# Redesigning a two-helix face against a DUF4224 domain protein

The target was a DUF4224 domain-containing protein from Comamonas, shown here as the stretch of chain used in the modelling.

Target sequence: MSTFLTPDEIKELTGIARGKAGKTREMLQAATLRTMKIPFFLNAVGRPIVTRHSIEGQAIQEDSTETWEPAFSHG

Starting binder, a minibinder and the first running best: MSVKEHLLIVKLNLENIRDLLKSKGKGKLARLMAEHIVKDNEKIAKKYPKYKKDIDIGSASMENDIKAAEKGLPSDGMAEAIALLAALAAAQ

In silico complex, binder last:
């Protein structure tokens, strides 16, 4: 199982398959990830990279074993 | 890809780590991401040697903030690096 989502998984996650109106697909995908509050970074060629941990972290955060952190009230 | 676009990648990644560190308990994820970001920053710095010091400042401030967050200390030390990269990108 790969650490990072594939380009196809990023497409499915964001719903962005191509660029529009002078913005590249990657720019639109990054903007959507930011709106979804999914952690990501851009690699050296500008492609958004998302860890599987951040997706599983939404589900894992509900069932998390890391309960010492008082961050629950902030979301 | 232009030098401006590469400098904006470096800046955006610092902003993303800064935003992630605002949430408690995200230090491990931030460190995983930062390990890759630093390697990408090194690639960009090799491509644009005249910006290497500025990119390295960004990488160092990111690392310092992750270390601070891991210790439960304030982790808001990237603002100057982000502003520097923004200004450099704007100047092209």
């Amino acid at each position: 199982m790969s650490t990072f989502l594939t380009p196809d998984e990023i497409k499915e996650l964001t719903g962005i398959a191509r660029g529009k109106a002078g913005k590249t697909r990657e720019m639109l995908q990054a903007a959507t990830l930011r709106t979804m509050k999914i952690p990501f970074f851009l690699n050296a060629v500008g492609r958004p990279i998302v860890t599987r941990h951040s997706i599983e972290g939404q589900a894992i955060q509900e069932d998390s074993t890391e309960t010492w952190e008082p961050a629950f009230s902030h979301g | 890809m232009s030098v401006k676009e590469h400098l904006l990648i470096v800046k955006l990644n610092l902003e993303n780590i800064r935003d992630l560190l605002k949430s408690k308990g995200k230090g491990k994820l931030a460190r995983l991401m930062a390990e890759h970001i630093v390697k990408d920053n090194e690639k960009i710095a090799k491509k644009y040697p005249k910006y290497k010091k500025d990119i390295d400042i960004g990488s160092a401030s990111m690392e310092n903030d992750i270390k601070a967050a891991e210790k439960g200390l304030p982790s808001d030390g990237m603002a100057e690096a982000i502003a520097l990269l923004a200004a450099l990108a704007a100047a092209q």

Everything that follows is computed, not measured: a structure prediction model produced the complexes, and its scoring of each interface is the only basis for saying that an edit helped or hurt binding.

## Asparagine 16 to glutamate

We began in the binder's first helix, with the replacement of asparagine 16 by glutamate. Judged against the running best, this variant's hold on the target was predicted to be looser, so the starting design stayed in place. Asn16 had hydrogen-bonded to the target's Arg34 and to the backbone of the target's Phe40, while also resting against Phe40. Glu16 kept only the contact with Phe40. A negative charge might be expected to suit Arg34, but the model showed no such pairing. The loss of both hydrogen bonds probably mattered most.

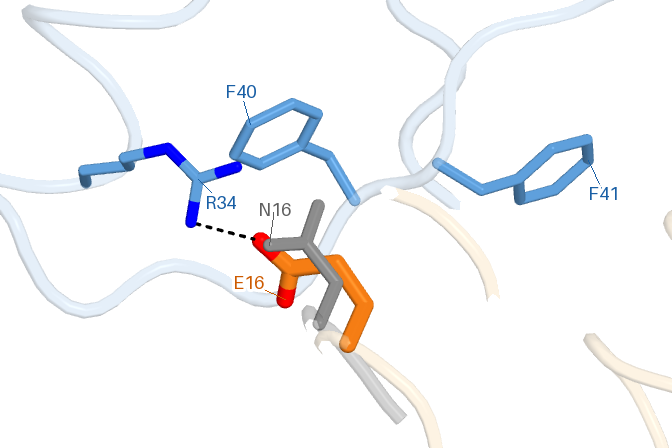
Asparagine 16 to glutamate, with the old side chain in gray, the new one in orange and the target's Arg34, Phe40 and Phe41 in blue. These views use one predicted model apiece and draw its polar contacts as dashes; the text counts only contacts that most of the models share.

## Asparagine 16 to tryptophan

The next design put tryptophan at the same position. Affinity was predicted to be greatly decreased relative to the running best, and the edit was not carried forward. Asn16 had been the small polar residue serving both Arg34 and the Phe40 backbone on the target. With Trp16 the model could not settle on a placement it trusted, so there are no new contacts to read. A likely reason is size: tryptophan is far bulkier than asparagine, and it cannot replace both of the lost polar contacts.

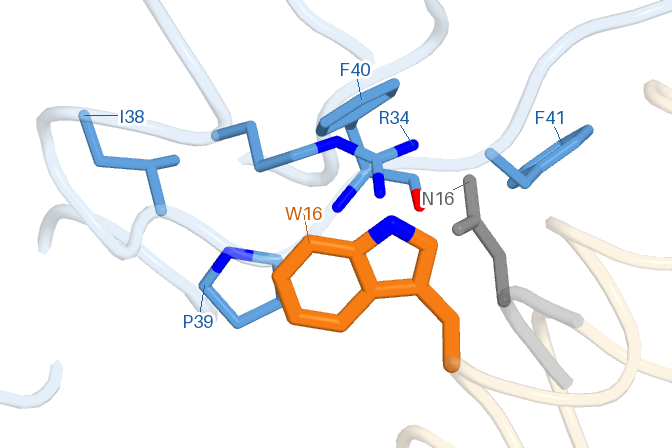
Asparagine 16 to tryptophan, drawn with the target's Arg34, Ile38, Pro39, Phe40 and Phe41.

## Asparagine 13 to isoleucine

One turn earlier in the first helix sat asparagine 13, here replaced by isoleucine. Once this edit was in the sequence, affinity was predicted to be much lower, and the running best was unchanged. Asn13 had touched the target's Phe41 and Leu42, and its side chain had hydrogen-bonded to the backbone of Leu42. The isoleucine version gave no reliable pose. Isoleucine's side chain is purely hydrocarbon and cannot make that hydrogen bond, which may be why a greasier residue failed to help even beside two nonpolar neighbors.

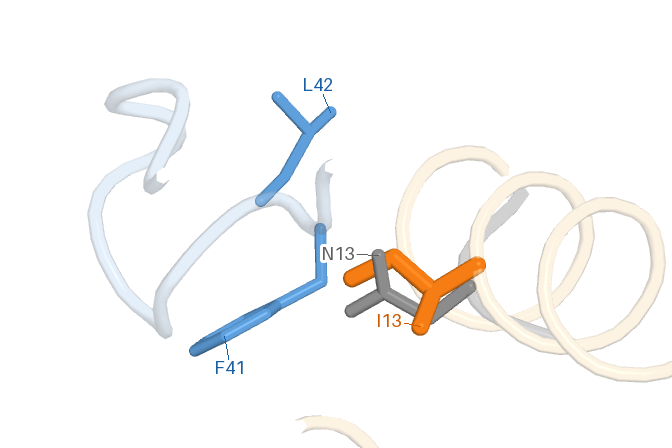
Asparagine 13 to isoleucine, the variant laid onto the earlier design's pose, with the target's Phe41 and Leu42.

## Leucine 20 to tyrosine

Further along the first helix, leucine 20 became tyrosine. Grafting this replacement onto the running best was predicted to loosen its grip on the target, so leucine was kept. Leu20 had rested against the target's Pro39, and Tyr20 did the same. Elsewhere, the binder's Leu12 picked up a contact with the target's Arg34. On paper, then, little was lost, and the contacts do not explain the weaker prediction. At most, we can suspect that the larger, partly polar ring was a poorer fit beside Pro39.

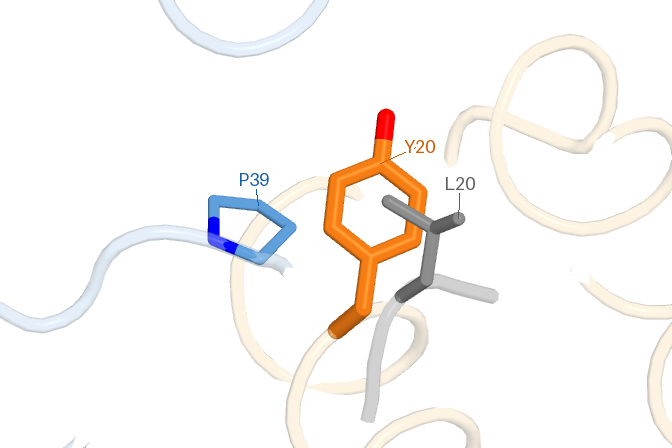
Leucine 20 to tyrosine, drawn with the target's Pro39.

## Isoleucine 37 to glutamine

We then moved to the second helix, where isoleucine 37 was exchanged for glutamine. Binding to the target was predicted to be strongly diminished by it, and the edit was dropped. Ile37 had lain against the target's Phe41, a nonpolar side chain meeting an aromatic one. With Gln37 the model offered no placement worth trusting. The plausible inference is polarity: glutamine brings an amide to a spot where the partner is a hydrocarbon ring, and the contacts seen before the change gave that amide no obvious polar partner.

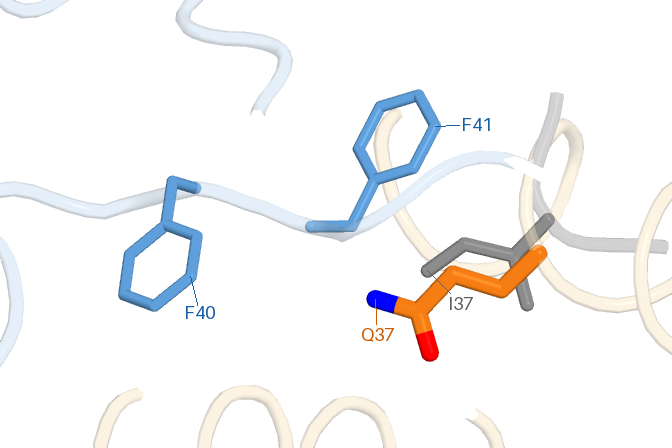
Isoleucine 37 to glutamine, drawn with the target's Phe40 and Phe41.

## Leucine 29 to tryptophan

Also in the second helix, leucine 29 was replaced by tryptophan. Judged against the running best, this variant was expected to hold the target less firmly, and leucine remained. Leu29 had nestled against the target's Pro39 and Thr51. Trp29 left both and turned up against His53 and Ser54 instead. The binder's Leu12 also lost its contact with the target's Phe40, and Lys26 gained a hydrogen bond within the binder, to the backbone of Lys37. Tryptophan was probably too large for the place leucine had occupied.

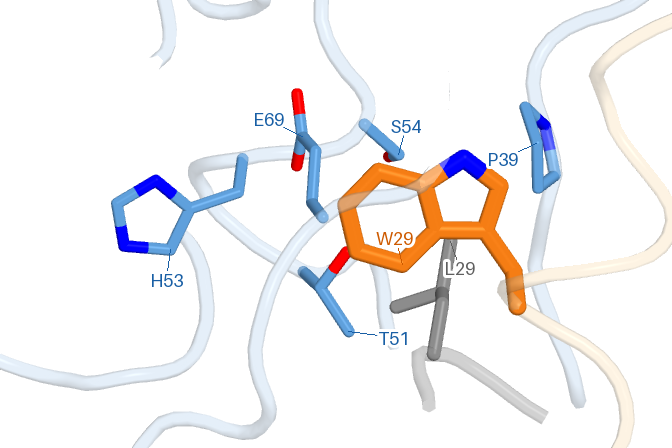
Leucine 29 to tryptophan, drawn with the target's Pro39, Thr51, His53, Ser54 and Glu69.

## Leucine 12 to isoleucine

Back in the first helix, leucine 12 was changed to isoleucine. Affinity was predicted to be increased relative to the running best, so this design became the new running best, and Ile12 was carried forward. Oddly, the contact list got shorter. Leu12 had touched the target's Phe40 and Leu42, whereas Ile12 kept only Leu42. The two residues are equally nonpolar and differ in where the side chain branches. That may have helped the fit against Leu42, but the contacts themselves do not account for the gain.

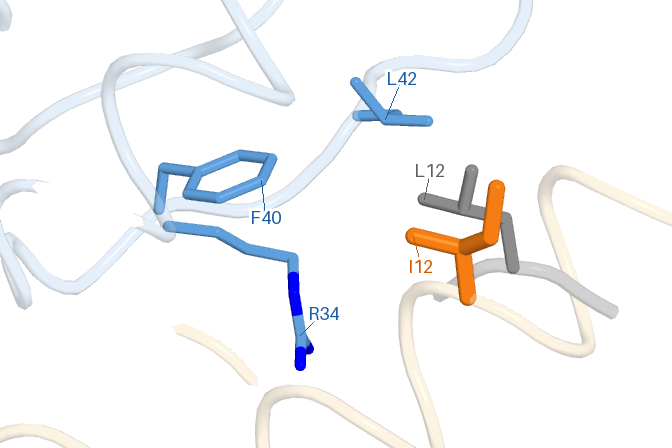
Leucine 12 to isoleucine, drawn with the target's Arg34, Phe40 and Leu42.

## Lysine 26 to glutamine

With Ile12 in place, attention turned to the loop between the helices, where lysine 26 became glutamine. Once this edit was in the sequence, affinity was predicted to be essentially unchanged, and the running best stood. Lys26 had made no lasting contact with the target, and neither did Gln26. The replacement removed a positive charge, but at a site that does not appear to take part in the interface. A neutral result is what one would expect from that.

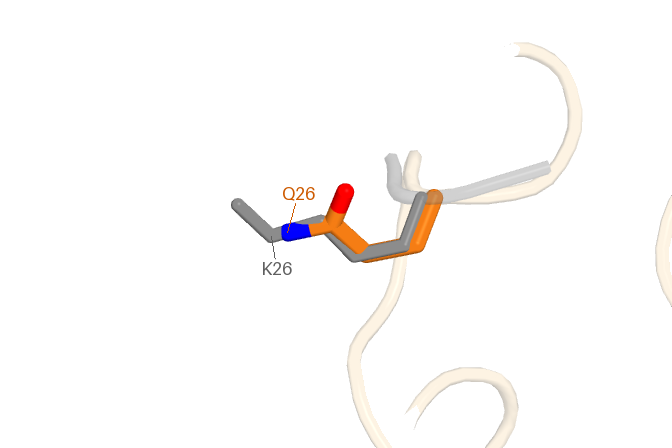
Lysine 26 to glutamine, the old binder laid onto the new pose, with no target residue close enough to be drawn.

## Isoleucine 9 to leucine

Near the start of the first helix, isoleucine 9 was swapped for leucine. Grafting this onto the running best was predicted to weaken its grip on the target, and isoleucine stayed. Ile9 had sat against the target's Leu42 and Gly46. Leu9 kept Leu42 but traded Gly46 for Ala44. The binder's Asp40 also gained a hydrogen bond to the backbone of Ala44, which did not rescue the design. Since the two side chains match in size and polarity, the difference probably lies in shape, with leucine less suited to the spot by Gly46.

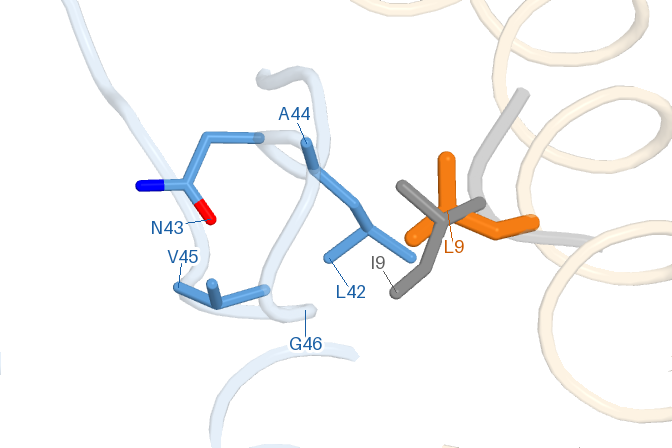
Isoleucine 9 to leucine, drawn with the target's Leu42, Asn43, Ala44, Val45 and Gly46.

## Leucine 29 to glycine

Position 29 came up again, this time with glycine replacing leucine. Binding to the target was predicted to be diminished by it, and the running best was retained. Leu29's contacts with the target's Pro39 and Thr51 both vanished, since glycine has no side chain to reach them. The whole pose shifted as well, so the loss cannot be pinned on those two contacts alone. Still, with tryptophan also predicted to be weaker here, a mid-sized nonpolar residue looked the better match.

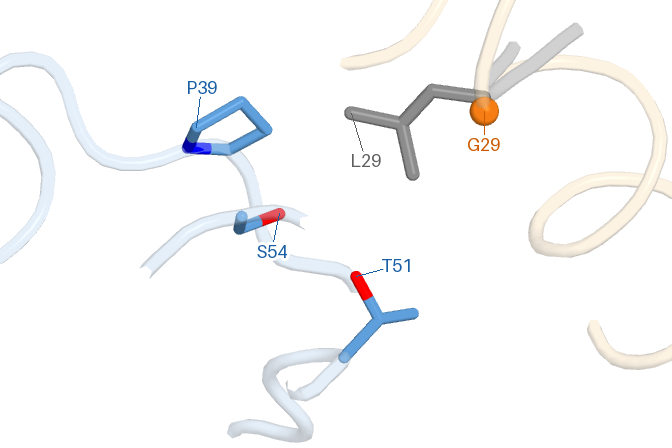
Leucine 29 to glycine, drawn with the target's Pro39, Thr51 and Ser54.

## Asparagine 13 to histidine

Asparagine 13 was next replaced by histidine, another polar residue. Judged against the running best, the variant's hold on the target was predicted to be far looser, and asparagine was kept. Asn13 had combined contacts to the target's Phe41 and Leu42 with a hydrogen bond to the Leu42 backbone. No dependable pose emerged for His13. Histidine can hydrogen-bond, so polarity alone was evidently not enough. Its ring is bulkier than asparagine's amide, and may not have fitted the same space.

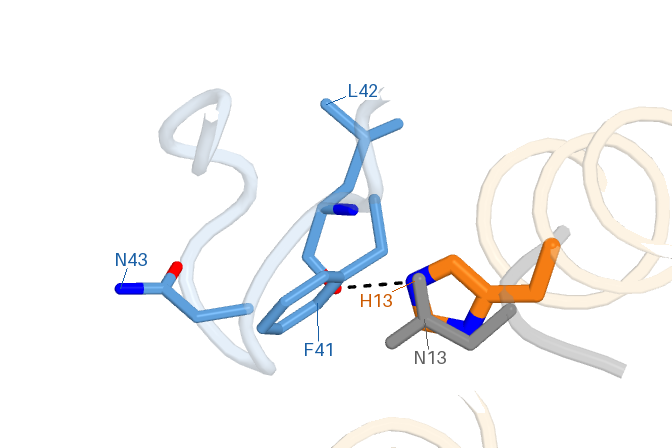
Asparagine 13 to histidine, drawn with the target's Phe41, Leu42 and Asn43.

## Isoleucine 9 to glutamine

Isoleucine 9 then gave way to glutamine. Affinity was predicted to be sharply decreased relative to the running best, and the edit went no further. Gln9 still touched the target's Leu42, and it exchanged the packing against Gly46 for a hydrogen bond to that residue's backbone. So the design gained a polar contact and was still predicted to bind much more weakly. The pose moved too, which blurs the comparison, but a polar side chain was probably a poor substitute for a hydrocarbon one beside Leu42.

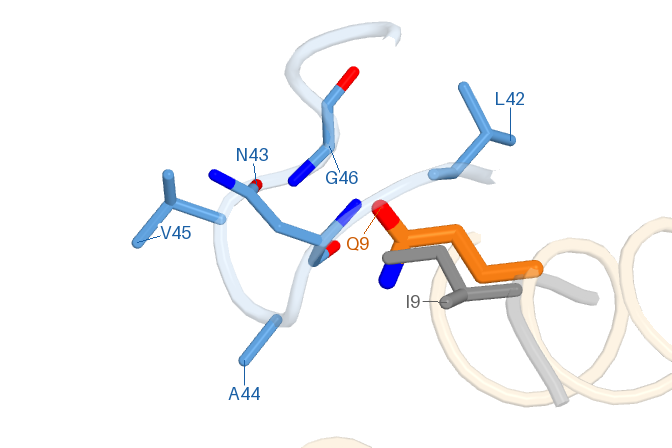
Isoleucine 9 to glutamine, drawn with the target's Leu42, Asn43, Ala44, Val45 and Gly46.

## Methionine 33 to phenylalanine

In the second helix, methionine 33 was exchanged for phenylalanine. Once this edit was in the sequence, affinity was predicted to be higher, and the design became the running best, now carrying both Ile12 and Phe33. Met33 had touched the target's Phe40 and Phe41. Phe33 kept both and added Pro39 and Thr51. The pose shifted, so not everything can be credited to the one side chain, but a larger aromatic residue among the target's own aromatic and nonpolar side chains likely covered more surface.

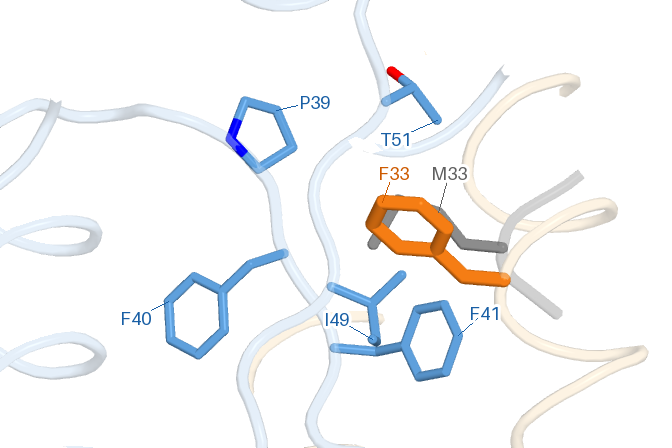
Methionine 33 to phenylalanine, drawn with the target's Pro39, Phe40, Phe41, Ile49 and Thr51.

## Leucine 20 to isoleucine

On this new background, leucine 20 was replaced by isoleucine. Grafting it on was predicted to leave the grip on the target about the same, so leucine was retained. Both residues rested against the target's Pro39. The pose shifted, and the binder's neighboring Asp19 formed a salt bridge with the target's Arg34, yet no clear gain followed. One nonpolar side chain of the same size had replaced another, which fits a neutral result.

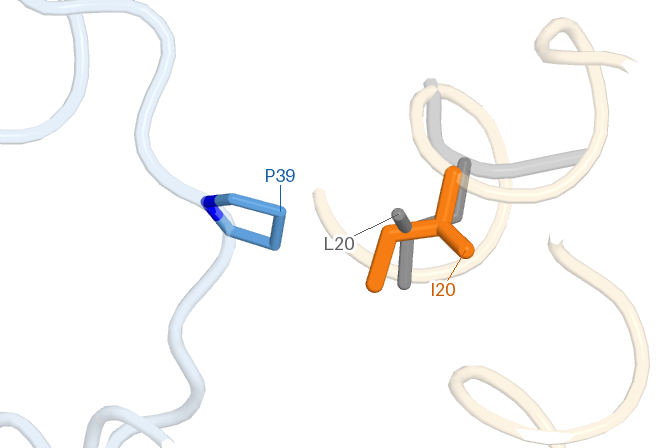
Leucine 20 to isoleucine, drawn with the target's Pro39.

## Asparagine 13 to phenylalanine

Here phenylalanine was examined in place of asparagine 13. Binding to the target was predicted to be severely diminished by it, and the running best held. Asn13's hydrogen bond to the backbone of the target's Leu42 had no possible replacement in phenylalanine's side chain, and the model found no convincing pose. An aromatic residue had appeared to help at position 33, but at position 13 the added bulk and lost polarity probably both counted against it.

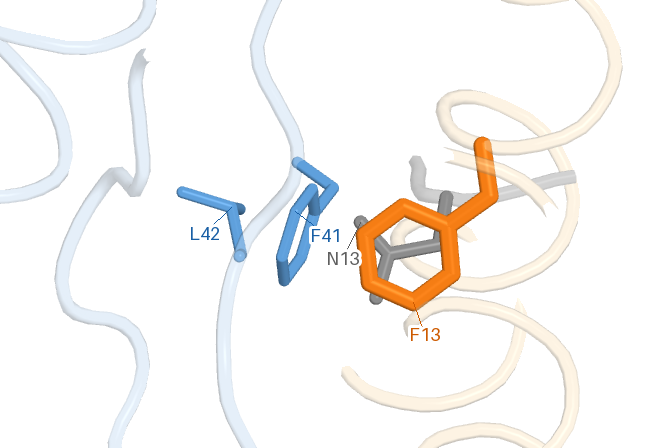
Asparagine 13 to phenylalanine, drawn with the target's Phe41 and Leu42.

## Asparagine 13 to leucine

Leucine followed at the same position. Judged against the running best, this variant was predicted to hold the target much less firmly, and asparagine remained. Leucine is close to asparagine in size but has no polar group, so the hydrogen bond to the target's Leu42 backbone could not form. Again the model reached no trustworthy placement. The similar size makes lost polarity the likelier culprit here.

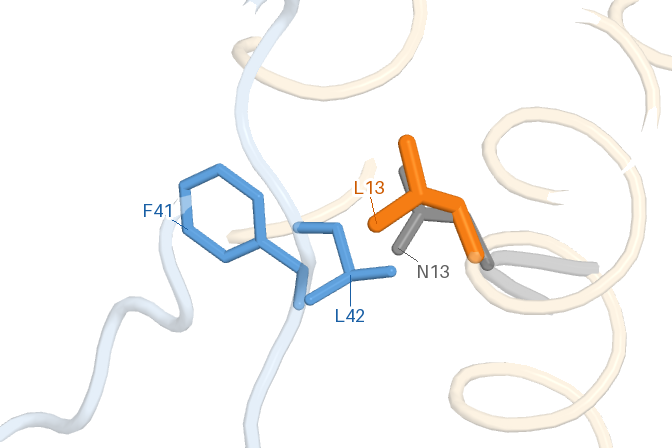
Asparagine 13 to leucine, the variant laid onto the earlier design's pose, with the target's Phe41 and Leu42.

## Asparagine 13 to serine

Serine was the next residue placed at position 13. Affinity was predicted to be greatly decreased relative to the running best, and the edit was set aside. This result was informative, because Ser13 did keep a hydrogen bond to the backbone of the target's Leu42. What disappeared was the packing against Phe41 and Leu42. Elsewhere, the binder's Lys43 gained a contact with the target's Ala44. Serine is smaller than asparagine, and the hydrogen bond without that packing was apparently insufficient.

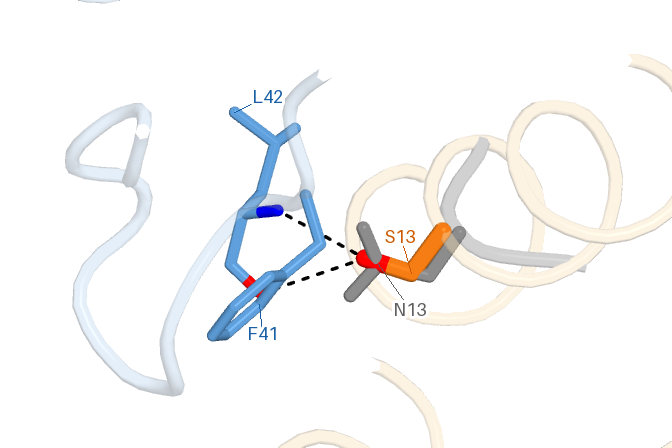
Asparagine 13 to serine, the old binder laid onto the new pose, with the target's Phe41 and Leu42.

## Asparagine 16 to phenylalanine

Finally, asparagine 16 was replaced by phenylalanine. Once this edit was in the sequence, affinity was predicted to be far lower, and the running best stayed as it was. In that design Asn16 hydrogen-bonded to the target's Arg34 and to the backbone of Phe40. Phenylalanine's side chain can make neither bond, and no credible pose came back. As with tryptophan, a large aromatic group seemed a poor exchange for a compact polar one.

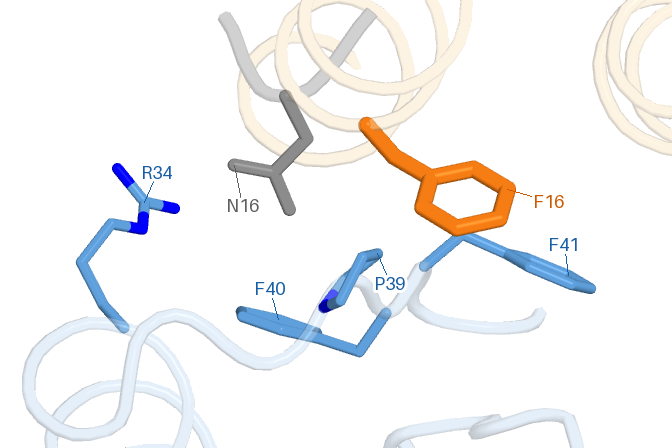
Asparagine 16 to phenylalanine, drawn with the target's Arg34, Pro39, Phe40 and Phe41.

## The design that came out best

The overall best was the design carrying leucine 12 to isoleucine and methionine 33 to phenylalanine, predicted to bind far more strongly than the starting design.

Final binder: MSVKEHLLIVKINLENIRDLLKSKGKGKLARLFAEHIVKDNEKIAKKYPKYKKDIDIGSASMENDIKAAEKGLPSDGMAEAIALLAALAAAQ

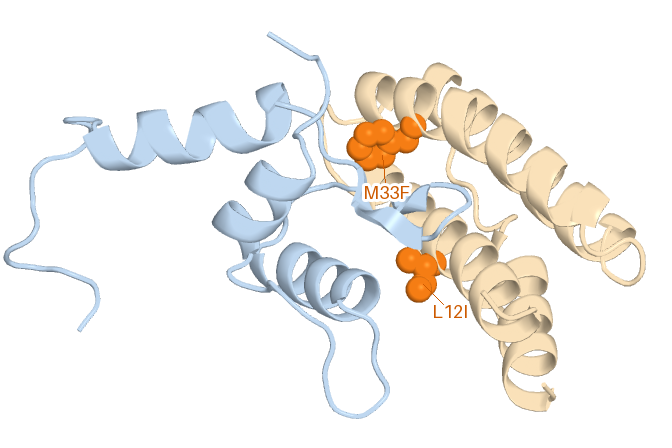
The whole final complex, with the target in pale blue, the binder in pale orange and the side chains that differ from the start as orange spheres.

## What this target wants from a binder

The predictions favor two helices laid across the target's stretch from Pro39 to Gly46, with nonpolar contacts surrounding a few exact polar ones. In the first helix, positions 13 and 16 carry the polar work. Both favor asparagine: every replacement tried was predicted to be weaker, most of them by a wide margin. At 13, the predictions favor a side chain that both reaches the Leu42 backbone and packs beside it, since serine's hydrogen bond alone did not suffice. At 16, they favor a compact, neutral polar residue facing Arg34 and the Phe40 backbone.

Around these, the predictions favor nonpolar side chains of particular shapes. Isoleucine looked best at 9 and 12, and at 37 it was clearly preferred to glutamine. Position 20 accepted leucine or isoleucine against Pro39, but not tyrosine. Position 29 favored leucine over both something much larger and nothing at all. Position 33 favored phenylalanine, which met Pro39, Phe40, Phe41 and Thr51, though a shift in pose leaves some doubt about why.

What to avoid, then, is bulk or grease at 13 and 16, and polar side chains at 9 and 37. Loop position 26 seems free to vary, at least between lysine and glutamine. Counting contacts is also a poor guide: isoleucine 12 was predicted to improve binding with fewer of them, and new polar contacts elsewhere did not rescue weaker designs.